# Side-chain variants of a minibinder against a YCII-related protein

The site on this YCII-related domain-containing protein from Actinomycetes posed a mixed chemical problem. Its helices, strands and loops presented a broad patch of aliphatic, methionine and aromatic side chains, interrupted by polar groups and exposed backbone. A binder had to cover the greasy surface without stranding those polar groups away from water.

Target sequence: MKYMLMIHANVEAMSEGLGWELADIRAMVNYMHQLNKELADSGELLDAQGLGNPEQSKKVQARPDGEPVITDGPFPEAKEVLAGYWLVDVADERRVVEIATRISVTPGPGGAPVNQPVQIHPIGEAPEV

Starting minibinder, 81 residues: SSSVSSENFSKLSIKEQIVEIIKIFVPDPEETIEDLGLDEYEDKELVKRLADVLMKKNSKKPMIAILIAIIIARLMKMANQ

Predicted complex (target, then binder):
Amino acid sequence: MKYMLMIHANVEAMSEGLGWELADIRAMVNYMHQLNKELADSGELLDAQGLGNPEQSKKVQARPDGEPVITDGPFPEAKEVLAGYWLVDVADERRVVEIATRISVTPGPGGAPVNQPVQIHPIGEAPEV
Amino acid sequence: SSSVSSENFSKLSIKEQIVEIIKIFVPDPEETIEDLGLDEYEDKELVKRLADVLMKKNSKKPMIAILIAIIIARLMKMANQ
Repeated sequence: MKYMLMIHANVEAMSEGLGWELADIRAMVNYMHQLNKELADSGELLDAQGLGNPEQSKKVQARPDGEPVITDGPFPEAKEVLAGYWLVDVADERRVVEIATRISVTPGPGGAPVNQPVQIHPIGEAPEV
Repeated sequence: SSSVSSENFSKLSIKEQIVEIIKIFVPDPEETIEDLGLDEYEDKELVKRLADVLMKKNSKKPMIAILIAIIIARLMKMANQ
């Protein structure tokens, strides 16, 4: 069963130096490398991407005449933006919740879990006509 | 002035913090550190250049992208002081 797991950056909640030491940064990086390695080794990881700075994003909407309207980021009044995703192929929903929980408790300052919200969504097959 | 150590990251200078961050995120960091131009640019520009380097090297890792954004926001605040 395929799922997308998504994380969003909260611009206002970004820590302004609240206790991030080099050891904390290393621990977070190592934790994420280990998690992604485990998912790759089990064959569950299909893809994972972190997205760039939201200010690099663009929104495109066609007018009724087909001409594009292009708006640069940042989004107006946006407090949270998509920051990255994982695509996984797992046995069931219980497994994807377990993976999302491991992502959510990624160590932060002082080794405390960051409690990152992780959105999960099943990936459906194309509808049959 | 207080002494600084790698274990007390927040007390390092911005340039020292940038170097330590690159060592964490970039394998074989020596060329990347040299190319950053630590002696050629002001702190704000160095922080912008760091952001580009880290995202290019690590954009394939979702939670690491958030960590990079947090680090860059902190360094930019320091550069504005």

All structures and binding outcomes described here were computed, not measured. In the starting model, binder helix 4 lay across the site, flanked by the loop leading into it, helix 1 and the N-terminal loop. Each mutant was made from the best design so far, called the parent, and compared with it. All substitutions were in the binder.

1. Carrying I71L, the binder was predicted to bind better than the parent. This helix 4 position rested against target I25 both before and after. Moving the branch one carbon outward may have improved the fit or favored the helix, but the contacts alone did not explain the gain. I71L was carried forward.

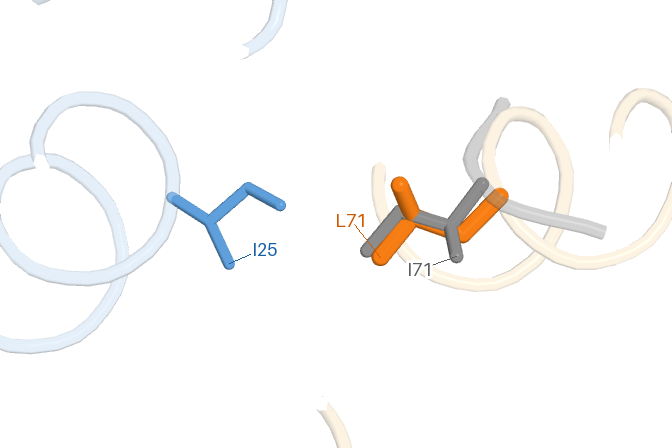
I71L beside target I25, with the old side chain gray, the new one orange and the target blue. These views use one predicted model apiece and draw its polar contacts as dashes; the discussion ignores those that don't recur across predictions.

2. Judged against the parent, L67W conferred greatly diminished predicted binding. The helix 4 leucine had nestled among target W20, I25 and M28. Tryptophan lost I25, while binder F9 came away from target E21 and I25, and binder I24 from target V29. The indole probably wedged the surfaces apart, and a new salt bridge from binder K60 to target D47 did not compensate.

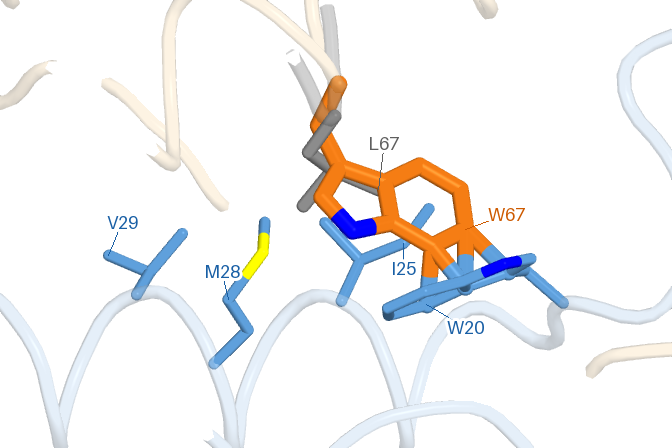
L67W with target W20, I25, M28 and V29.

3. With M55S and R74M together, affinity was expected to decrease. In helix 3, position 55 exchanged glancing contacts with target G50, L51 and G52 for equally light ones with G52, N53 and Q56. In helix 4, methionine could not replace the arginine's hydrogen bond to the target G17 backbone and found no lasting partner. Binder I24 also lost target V29. The cost could not be assigned to either substitution alone.

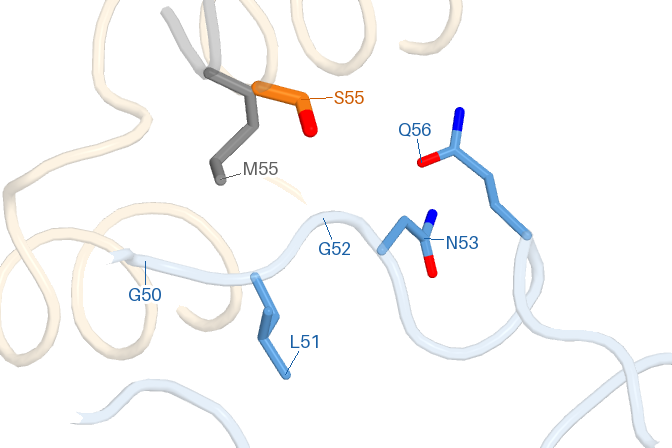
M55S with target G50, L51, G52, N53 and Q56.

4. E7N rendered the binder neither more nor less potent in predicted binding. Either side chain at this loop position only grazed target E21, so removing the negative charge apparently mattered little. New contacts from binder I70 to target G17 and binder R74 to target L18 brought no net benefit, and the parent was kept.

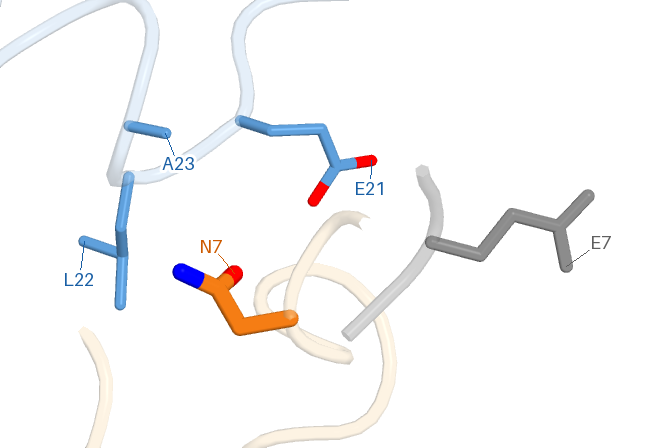
E7N near target E21, L22 and A23, with the old binder laid onto the new pose.

5. Following M63L, the complex was predicted to be less stable. Near the start of helix 4, methionine had reached into a pocket lined by target I7, M28, M32, W86, T106 and Q116. Leucine kept most of these but lost W86, although binder I66 picked up target A9. A shorter, branched side chain seemed to fill the pocket less well.

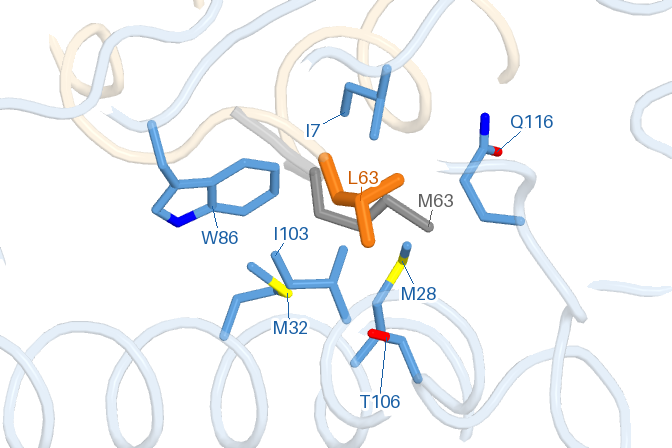
M63L among target I7, M28, M32, W86, I103, T106 and Q116.

6. Carrying S59G, the binder was predicted to bind worse than the parent. In the loop before helix 4, serine had made a main-chain hydrogen bond to the backbone of target G50. That bond disappeared, as did the backbone hydrogen bond linking binder K60 to target N36. Glycine has the same backbone groups, so the likely cause was a loop too flexible to hold them in place.

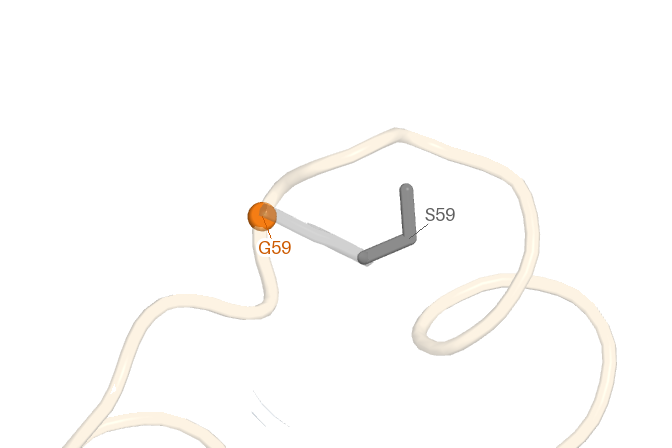
S59G, with the old binder laid onto the new pose and no target residue near enough to draw.

7. Judged against the parent, S6K conferred no appreciable change in computed binding. Both residues merely brushed target E21 from the N-terminal loop, and lysine formed no salt bridge despite its complementary charge. The substitution was not retained.

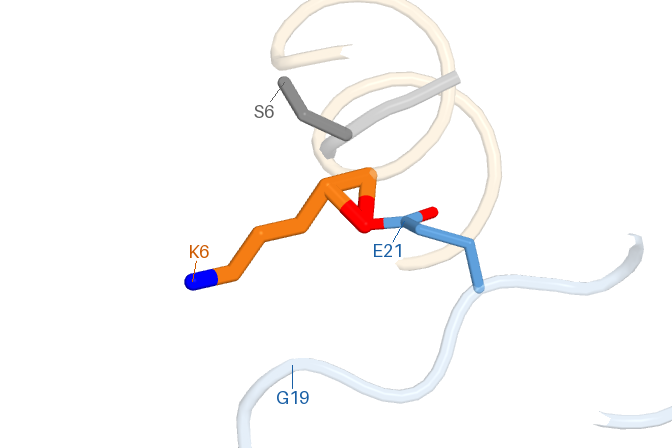
S6K near target G19 and E21.

8. With K61N, affinity was expected to increase. Just before helix 4, lysine had only skimmed target H33, N36 and G50. Asparagine settled against target M32 and hydrogen-bonded to its backbone, while binder I64 gained target H33. The short amide plausibly anchored the loop where the long, mobile lysine could not. K61N joined I71L in the parent.

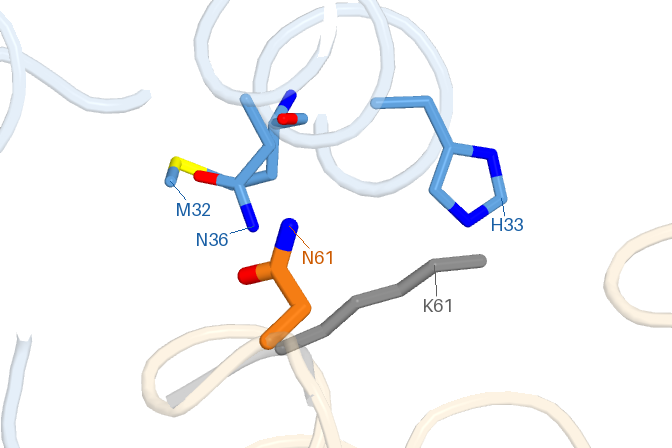
K61N with target M32, H33 and N36.

9. I64L with I70E, both in helix 4, left the binder about as potent as the parent in predicted binding. Position 64 kept target V29 and M32 and traded H33 for M28. Isoleucine 70 had lain loosely by the target's M14 to W20 segment, whereas glutamate met S15 and hydrogen-bonded to W20. Binder L67 lost target I25. Gains and losses may have cancelled, and neither substitution was kept.

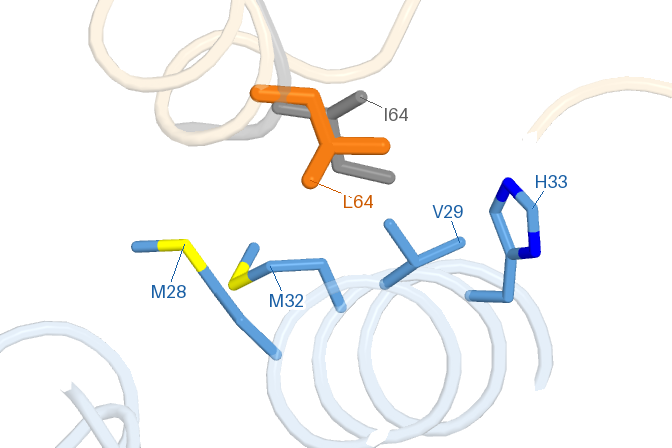
I64L with target M28, V29, M32 and H33.

10. Following M63V, the modelled complex was less stable. Valine still touched target M28, M32, W86 and T106, but gave up I7, I103 and Q116. Keeping W86 was therefore not enough; the pocket appeared to need a side chain able to span it.

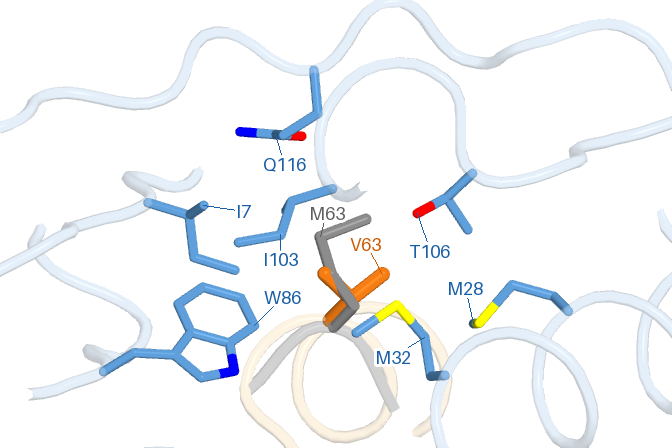
M63V among target I7, M28, M32, W86, I103, T106 and Q116.

11. Carrying R74E, the binder was predicted to bind much like the parent. Glutamate stayed against target G17 but lost the hydrogen bond to its backbone and the contact with target E16. Tolerance of a charge reversal suggested that this end of helix 4 did not depend on arginine. The parent stayed unchanged.

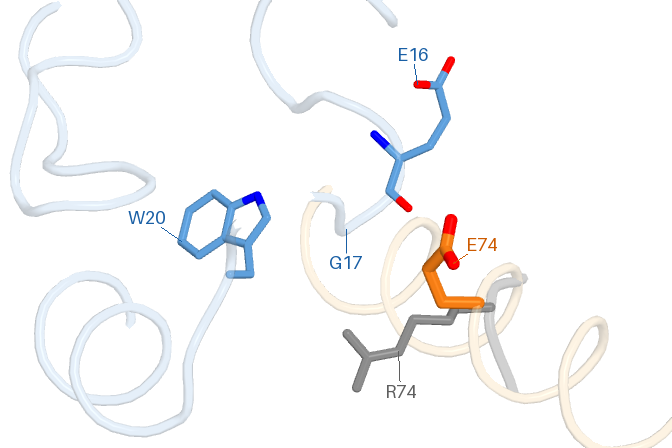
R74E with target E16, G17 and W20.

12. Judged against the parent, E20W with I70S conferred diminished predicted binding. In helix 1, tryptophan simply lay against target L22, as glutamate had. Serine 70 retained only a faint touch on target M14 from the isoleucine's loose contacts. Binder S10 gained hydrogen bonds to target E21, and binder A73 met target S15, so the contacts gave no clear explanation, and neither substitution was tested alone.

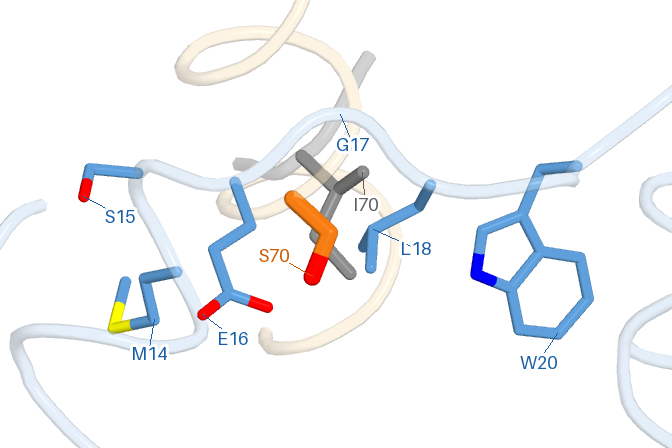
I70S with target M14, S15, E16, G17, L18 and W20.

13. With M55L and I64N, affinity was expected to fall. Position 55 remained marginal, shifting from target G50 to L51 and G52. Isoleucine 64 had sat firmly against target V29, M32 and H33, whereas asparagine hardly reached M28, V29 and M32. Binder N61 also lost both its packing and its hydrogen bond with target M32. A polar amide facing this greasy helix was the likelier cause, though the pairing left that unproven.

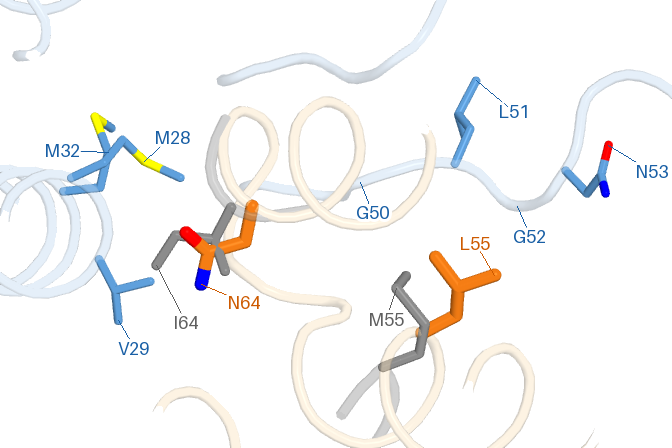
I64N and M55L with target M28, V29, M32 and G50 to N53.

14. S59F with P62Y rendered the binder far less potent in predicted binding. In the parent, S59 bonded to the target G50 backbone, and P62, at the head of helix 4, fitted against target strand residues I7, Q49, G84, Y85 and W86. The mutant could not be placed reliably, so its contacts were unknown. Either aromatic ring, or both, may have been too large for so close an approach.

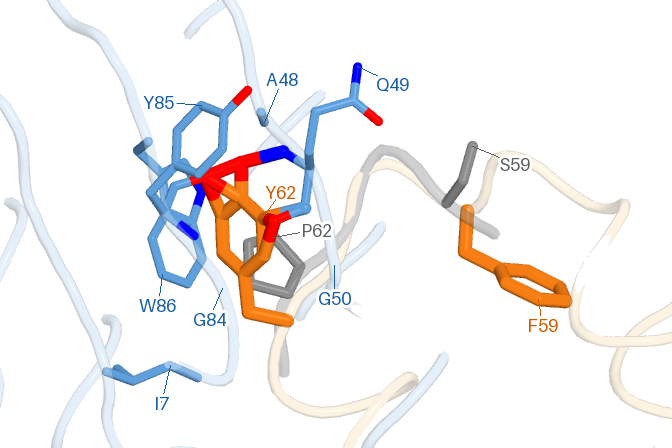
P62Y and S59F with target I7, A48 to G50, and G84 to W86.

15. Following L67V, the complex was predicted to be far less stable. Like tryptophan, valine kept target W20 and M28 but lost I25. Binder N61 again let go of target M32, and binder M63 lost target M28, which binder I64 picked up. Since mutant 9 had lost the I25 contact without net cost, the wider disturbance from a larger or smaller residue at 67 seemed the better explanation.

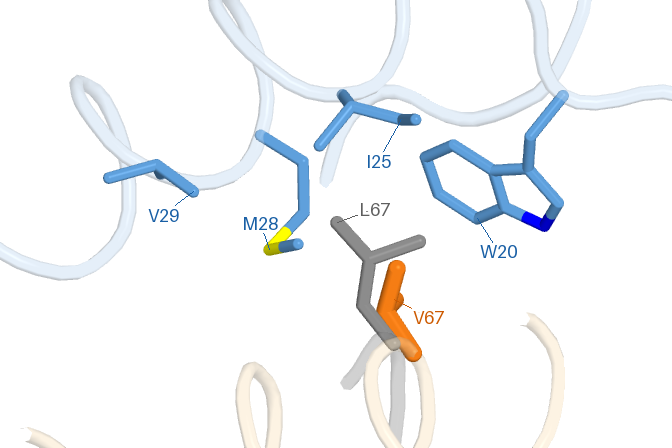
L67V with target W20, I25, M28 and V29.

16. Carrying F9M and F25M, the binder was predicted to bind better than the parent. Loop residue M9 kept target E21, L22 and I25 and made a backbone hydrogen bond to E21, seen in the starting design but not in the parent. In helix 1, M25 kept target I25 and V29. Binder R74 gained target L18, while binder I64 lost target H33. Flexible methionines may have followed the target helix better than rigid rings, though neither could be credited separately. Both were carried forward.

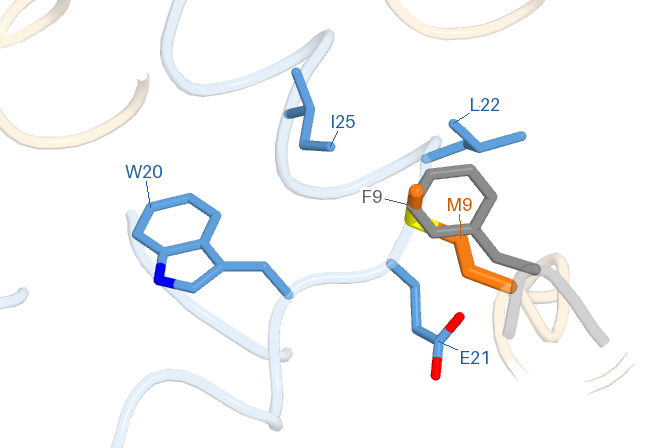
F9M with target W20, E21, L22 and I25.

17. Judged against the parent, E7R with M63Y conferred weaker predicted binding. Arginine 7 stayed peripheral, grazing target L22 as well as E21. Tyrosine 63 reached target V114 and hydrogen-bonded to Q116 but lost W86 and I103, and binder P62 came off target I7. Given the earlier mutants at both positions, a poor pocket fit was the more probable cause.

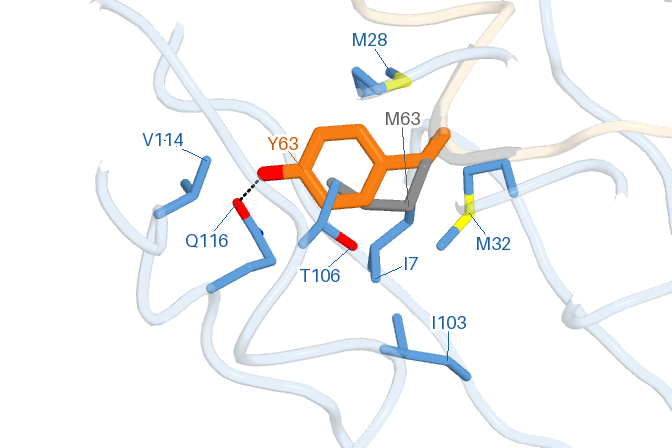
M63Y among target I7, M28, M32, I103, T106, V114 and Q116.

The best of the series was mutant 16, combining F9M, F25M, K61N and I71L. It was predicted to bind far better than the starting design, with a confidently modelled interface.

Final sequence: SSSVSSENMSKLSIKEQIVEIIKIMVPDPEETIEDLGLDEYEDKELVKRLADVLMKKNSKNPMIAILIAILIARLMKMANQ

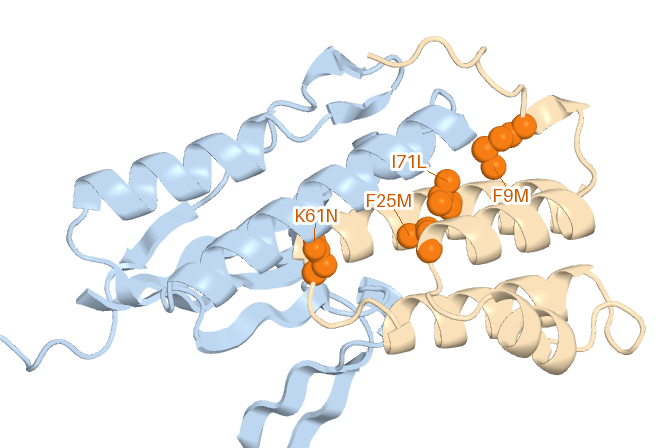
The final complex, with the target pale blue, the binder pale orange and the side chains that differ from the start as orange spheres.

For this target, the predictions favored a closely fitted hydrophobic face on binder helix 4. That meant methionine at 63 to span the pocket around target I7, W86 and I103, leucine at 67 among target W20, I25 and M28, and leucine at 71 against target I25. Paired substitutions also pointed, less directly, to a compact proline at 62, an aliphatic residue at 64, and methionines at 9 and 25. In the loop before helix 4, the models preferred serine at 59 and asparagine at 61, which hydrogen-bonded to the target backbone at G50 and M32.

Binder positions 6, 7 and 74 tolerated changes of charge without predicted benefit. The predictions argued against shortening or enlarging the side chains at 63 and 67 and against glycine at 59, and more tentatively against a polar residue at 64 or aromatic bulk at 59 and 62.